Researcher: The target is the lincosamide nucleotidyltransferase-like C-terminal domain-containing protein from Bacillales.

Target sequence: MFIYDSTGKLKGYLDFLKGDGPERKTNDNVNFAFNNLVNAWLMGVNILKRGEYARALESLSYVQKYVLQLIRIRENNVERWLNATKNLEYDLSEEAYAEYVSITSKLDEEELYRTYSNALHVVEGLVLVLADYYQFDINLKFLKKLHLQLTNWS

Starting minibinder: MDLIDRVLAENPDNSPKARKAKRIAKPIARAIEKEGGKVTPSVVQFVLASVLNYQRTGDKQLLKEQLTNLALLAYEDEELAKALVEVVDREV

Predicted starting complex, target first:
Amino acid sequence: MFIYDSTGKLKGYLDFLKGDGPERKTNDNVNFAFNNLVNAWLMGVNILKRGEYARALESLSYVQKYVLQLIRIRENNVERWLNATKNLEYDLSEEAYAEYVSITSKLDEEELYRTYSNALHVVEGLVLVLADYYQFDINLKFLKKLHLQLTNWS
Amino acid sequence: MDLIDRVLAENPDNSPKARKAKRIAKPIARAIEKEGGKVTPSVVQFVLASVLNYQRTGDKQLLKEQLTNLALLAYEDEELAKALVEVVDREV
């Protein structure tokens, strides 16, 4: 017996039963990822200014995690939202993958400063797109102030 | 249940470490209210994330710096920054 599904509702219910999990593209998840991203970014920059480059590189991995969660929401590719690096090379568009590459770094002072700056630019681009669909709780002029945190390199 | 309690309770991590972090985060978030700052879910999440990072790293000065950043960048309030640092010294 064939099951005909002209509306897509049966497929959606079957996908839910297969354990696809809760909806990931929600205002709560966008704010969770953004708030933790800003927290990790500020922490990493403070550590970087102390000259603790190994710790700044470690903190960058948290920045990467939360940036990827926002990227995956923008890309509508949220199956692996809680394990965001898994299958990343195939899940993301070329453009989104390049954004992620731009926020990777080796253990080097100049590269770390460049990478934290790149992360802020990627986040600004994400906010511009996502703000059409989601409400960010943190005041977005706060985001513009973050650029000043990088201006004192020495 | 007020907003601070609700946001902390909604965090699904109930490990002993996470429960301790919530107990530390609560008086910090309460201090923001006491100083007249509007507390949103995002502010509570920022405070909790800062405490969790402190638990992971043992870096109390970094916790103070994060709360100072919150006070100065989000509230533009130097007195709030001092108040939050004092809470950390007292409660943490």

Modeller: All the structures and binding effects discussed here are computed predictions, not measurements.

Researcher: What happens with glutamate in place of the binder's Gln45 and asparagine in place of its Leu73?

Modeller: The variant ranks far lower than the starting sequence. Gln45, in helix 3, hydrogen-bonds to the target's Asn35, whereas glutamate only grazes it. Leu73, in helix 4, rests against the target's Leu42, Phe142 and Lys145; asparagine loses Leu42 and a backbone hydrogen bond to Lys145. Either loss could be responsible.

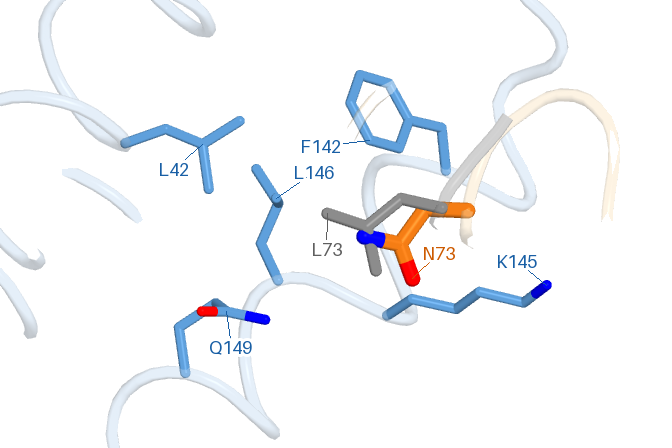
Asparagine in place of Leu73 near the target's Leu42, Phe142 and Lys145, with the old side chain gray, the new one orange and target residues blue. Dashes in these pictures mark polar contacts in a single prediction; the discussion ignores those that don't recur across predictions.

Researcher: And lysine in place of Leu62?

Modeller: That is predicted to be strongly deleterious. Leu62, in helix 4, lies against the target's Met43, Asn46 and Ile47, and with lysine the binder has no reliable placement. A positive charge probably suits neither this largely greasy patch nor the target's nearby Arg50 and Arg55.

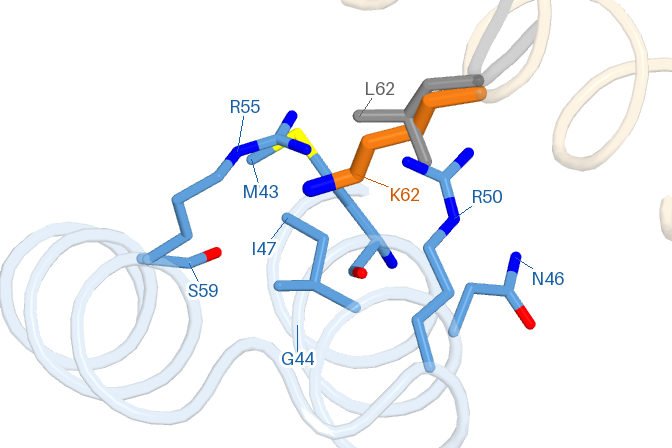
Lysine in place of Leu62, overlaid on the earlier pose near the target's Met43, Ile47, Arg50 and Arg55.

Researcher: What about serine in place of Phe46, lysine in place of Thr57 and tyrosine in place of Gln66?

Modeller: Together they are expected to hurt badly, leaving the pose uncertain. In the parent sequence, Phe46 in helix 3 and Gln66 in helix 4 both touch the target's Asn39 and Leu42, while Thr57 just brushes its Arg55. Losing Phe46's ring or Gln66's hydrogen bonds to Asn39 could matter, as could charge repulsion.

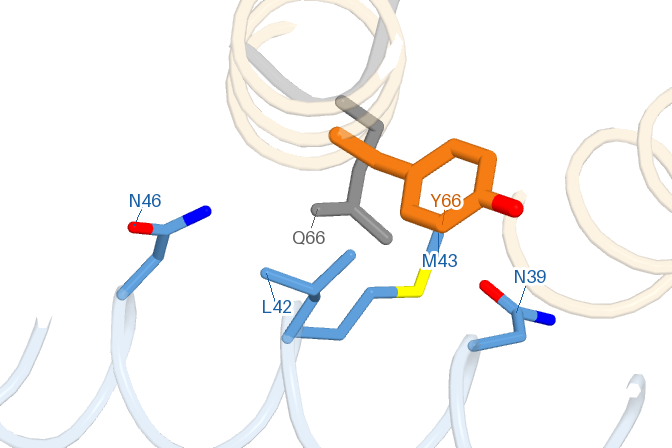
Tyrosine in place of Gln66, with the target's Asn39, Leu42, Met43 and Asn46.

Researcher: How do valine in place of Ser42 and glutamate in place of Leu73 fare?

Modeller: They score far below the parent sequence, and no dependable complex emerges. Ser42, in helix 3, hydrogen-bonds to the target's Asn35 and Asp137, which valine's side chain cannot do. Glutamate brings charge to where leucine meets the target's nonpolar Leu42 and Phe142. Both are plausible causes.

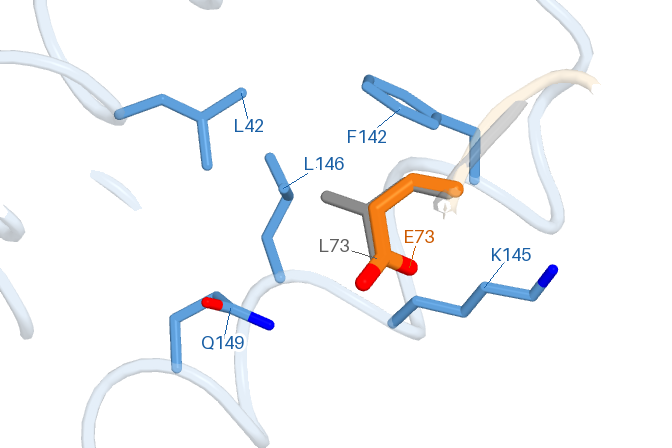
Glutamate in place of Leu73, overlaid on the earlier pose near the target's Leu42, Phe142 and Lys145.

Researcher: Suppose we take histidine in place of Ser42 and leucine in place of Phe46.

Modeller: The pair is predicted to diminish binding sharply. The binder's position is again unresolved. Histidine may be too bulky for serine's spot against the target's Asp137 and Ile138, and leucine may cover its Leu42 less well than a ring.

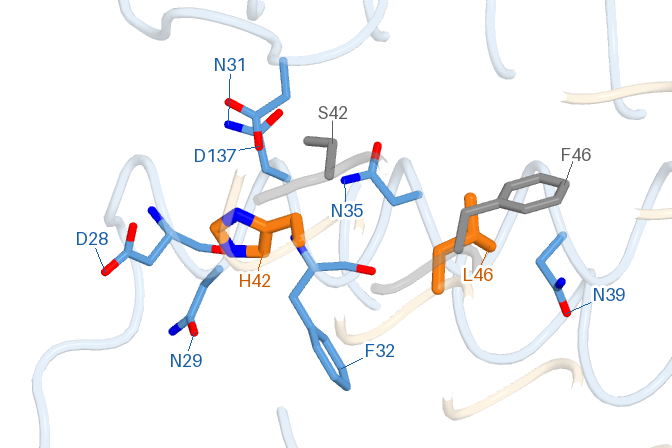
Histidine in place of Ser42 and leucine in place of Phe46, with the target's Phe32, Asn35, Asn39 and Asp137.

Researcher: And asparagine in place of Gln66, with valine in place of Leu73?

Modeller: This is predicted to be neutral, so the parent sequence stays. Both shorter side chains lose the target's Leu42, and residue 73 loses its backbone bond to Lys145. However, Asn66 still hydrogen-bonds to the target's Asn39 and adds bonds to Asn46 and the Met43 backbone. The binder's Phe46 and Asn69 also gain contacts, so gains may offset losses.

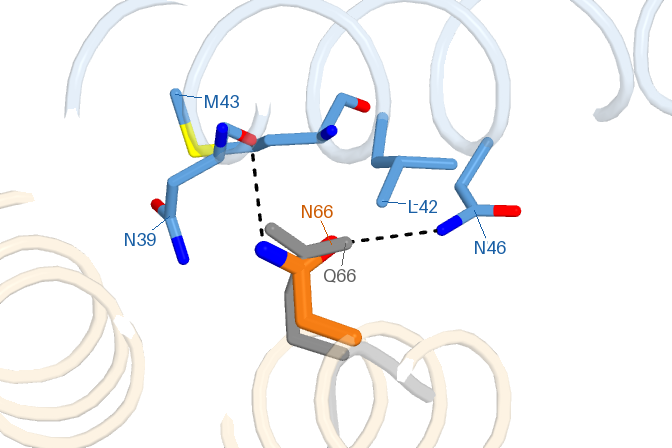
Asparagine in place of Gln66, with the target's Asn39, Leu42, Met43 and Asn46.

Researcher: What does leucine in place of Ala29 do?

Modeller: It is expected to help, and this variant becomes the parent sequence. Neither residue at this helix 2 position keeps contact with the target, so the contacts don't explain the gain. Leucine might improve the binder's internal packing.

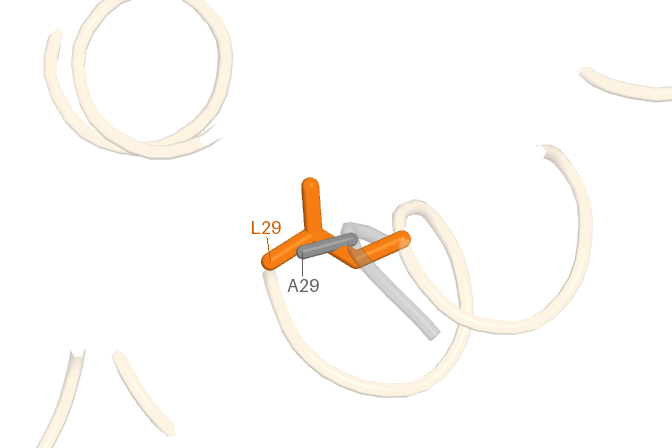
Leucine in place of Ala29, with no target residue close enough to draw.

Researcher: How about histidine in place of Ser50 and lysine in place of Leu62?

Modeller: That variant ranks much lower, with no trustworthy pose. Ser50, in helix 3, hydrogen-bonds to the target's Asn39, and histidine may not fit there. But Lys62 alone was already very damaging, so this says little about histidine.

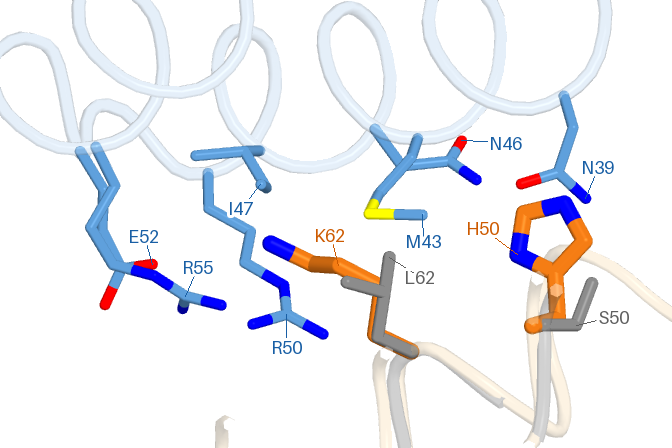
Histidine in place of Ser50 and lysine in place of Leu62, overlaid on the earlier pose near the target's Asn39, Met43 and Ile47.

Researcher: And glutamate in place of Asp59, with methionine in place of Leu62?

Modeller: These score about level with the parent sequence and are not kept. Methionine covers the target's Met43 and Ile47 as leucine does, suggesting that nonpolar character is what counts. In the preceding loop, Asp59 forms salt bridges with the target's Arg50 and Arg55; glutamate retains only Arg55. Elsewhere, the binder's Gln66 gains a hydrogen bond while some packing is lost.

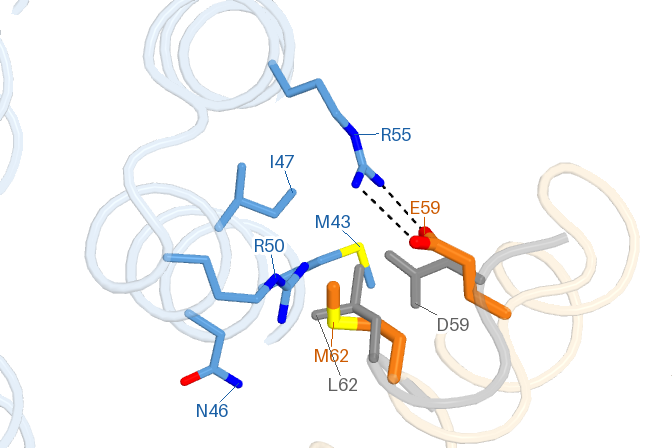
Glutamate in place of Asp59 and methionine in place of Leu62, with the target's Met43, Ile47, Arg50 and Arg55.

Researcher: What about leucine in place of Asn53 and arginine in place of Leu62?

Modeller: The combination is predicted to be highly deleterious, and its binding mode is unclear. Asn53, in helix 3, shares the target's Met43 with Leu62. Arginine plausibly repeats lysine's charge problem, though Leu53 may contribute.

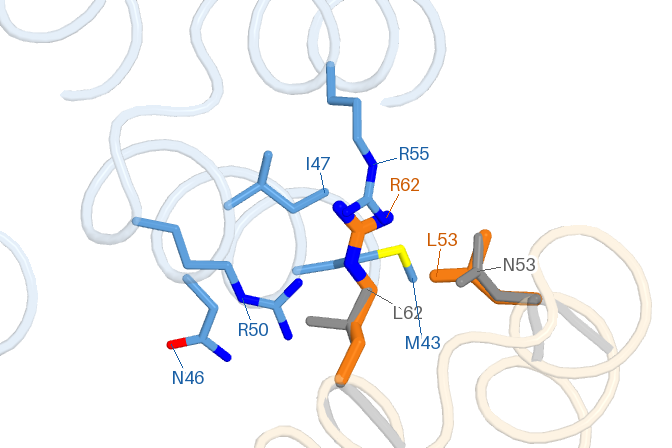
Leucine in place of Asn53 and arginine in place of Leu62, overlaid on the earlier pose near the target's Met43, Ile47 and Arg50.

Researcher: Consider leucine in place of Phe46, glutamine in place of Arg56 and serine in place of Glu65.

Modeller: The variant scores below the parent sequence. Residue 46 gives up the target's Asn39 and Leu42 for Asn35 and Ile138, and the binder's Leu73 also loses that leucine. In helix 4, Ser65 lacks glutamate's salt bridge to the target's Arg50. Arg56, in helix 3, has only glancing contacts to lose, so the other replacements seem likelier causes.

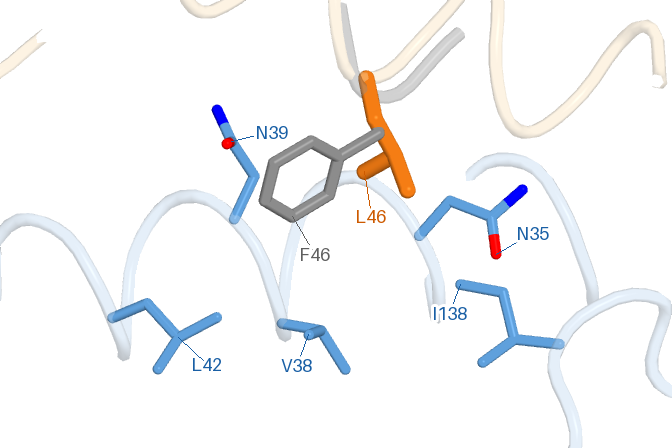
Leucine in place of Phe46, with the target's Asn35, Asn39, Leu42 and Ile138.

Researcher: And arginine in place of Glu76?

Modeller: It is expected to hurt. Glu76, in the loop after helix 4, forms a salt bridge with the target's Lys145. Arginine puts a positive charge beside that lysine, presumably turning attraction into repulsion.

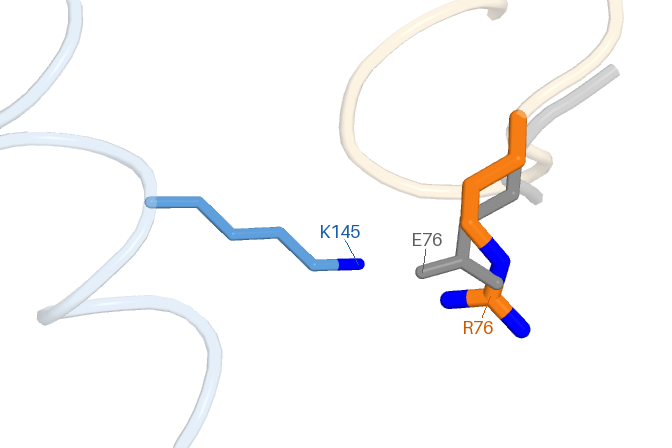
Arginine in place of Glu76, with the target's Lys145.

Researcher: What comes of glutamine in place of Glu10, leucine in place of Ala74 and glutamate in place of Asp89?

Modeller: They are predicted to boost binding, and all three enter the parent sequence. Only residue 74, in helix 4, steadily touches the target, meeting Phe142 both before and after. Leucine may cover that ring more fully, but the replacements in helices 1 and 5 could also contribute.

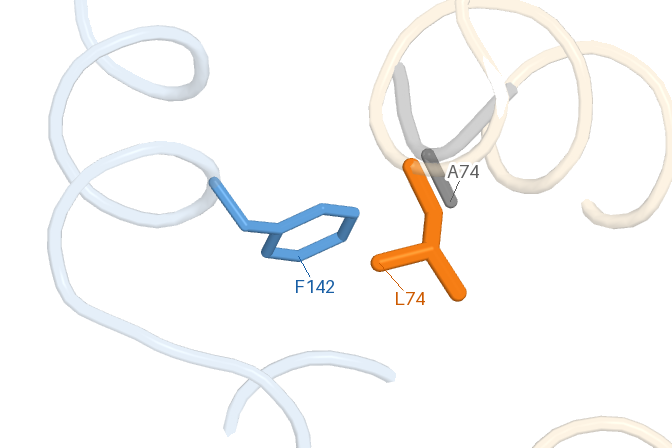
Leucine in place of Ala74, with the target's Phe142.

Researcher: And tyrosine in place of Phe46, with phenylalanine in place of Leu52?

Modeller: This variant ranks higher, so both carry forward. Tyr46 keeps a ring against the target's Asn39 and Leu42, and the backbone bond to Asn39, though it loses Val38. Residue 52, in helix 3, has no lasting target contact either way. The binder's Asn53 and Gln66 gain hydrogen bonds to the target's Asn39, and Asn69 to its Asn46, although Gln66 loses other contacts. That polar network may explain the gain, but neither replacement is isolated.

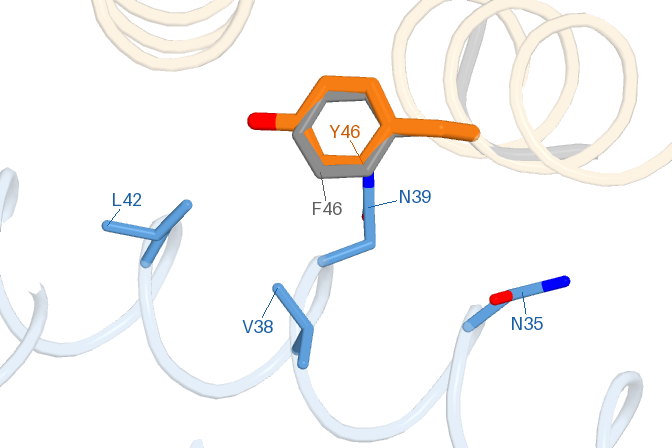
Tyrosine in place of Phe46, with the target's Asn35, Val38, Asn39 and Leu42.

Researcher: What about phenylalanine in place of Leu73?

Modeller: It is predicted to be neutral, and leucine stays. The ring keeps the target's Phe142, Lys145 and Gln149 and adds Leu146, but the backbone bond to Lys145 disappears, perhaps cancelling any benefit.

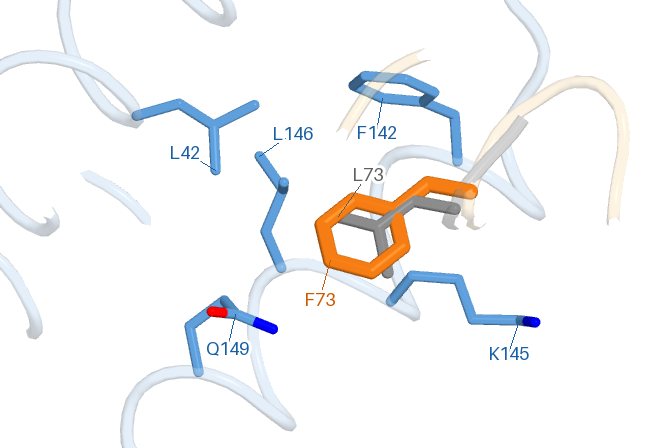
Phenylalanine in place of Leu73, with the target's Phe142, Lys145, Leu146 and Gln149.

Researcher: Which design is best overall?

Modeller: The one carrying Gln10, Leu29, Tyr46, Phe52, Leu74 and Glu89. It ranks far higher than the start, with a confidently predicted interface.

Final sequence: MDLIDRVLAQNPDNSPKARKAKRIAKPILRAIEKEGGKVTPSVVQYVLASVFNYQRTGDKQLLKEQLTNLALLLYEDEELAKALVEVVEREV

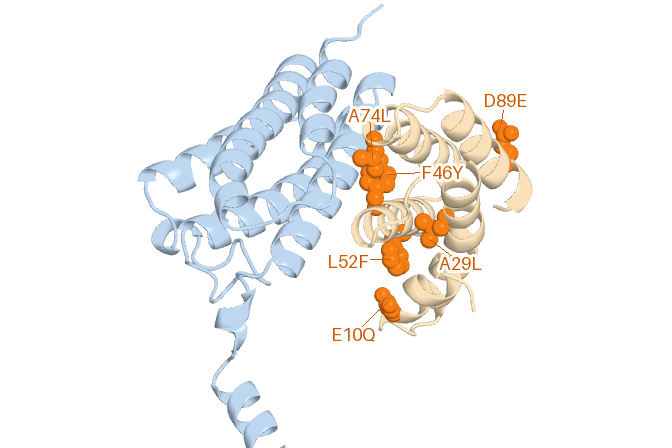
The final complex, with the target pale blue, the binder pale orange and side chains that differ from the start as orange spheres.

Researcher: What does this target want from a binder?

Modeller: The predictions favor a polar centre with nonpolar and charged contacts around it, presented mainly by helices 3 and 4. The binder's Ser50, Asn53 and Gln66 hydrogen-bond to the target's Asn39, while Ser42 and Gln45 bond to its Asn35. Keeping these polar, and the serines small, looks safest, though they were never changed alone.

Binder position 46 appears to prefer an aromatic ring against the target's Leu42. Position 62 suits leucine or methionine against the target's Met43 and Ile47, and positions 73 and 74 suit nonpolar side chains by its Phe142. Acidic residues at 59 and 65 complement the target's Arg50 and Arg55, as Glu76 does its Lys145.

The predictions most clearly disfavor positive charge at binder positions 62 and 76 and, less certainly, a polar residue at 73 or loss of the ring at 46.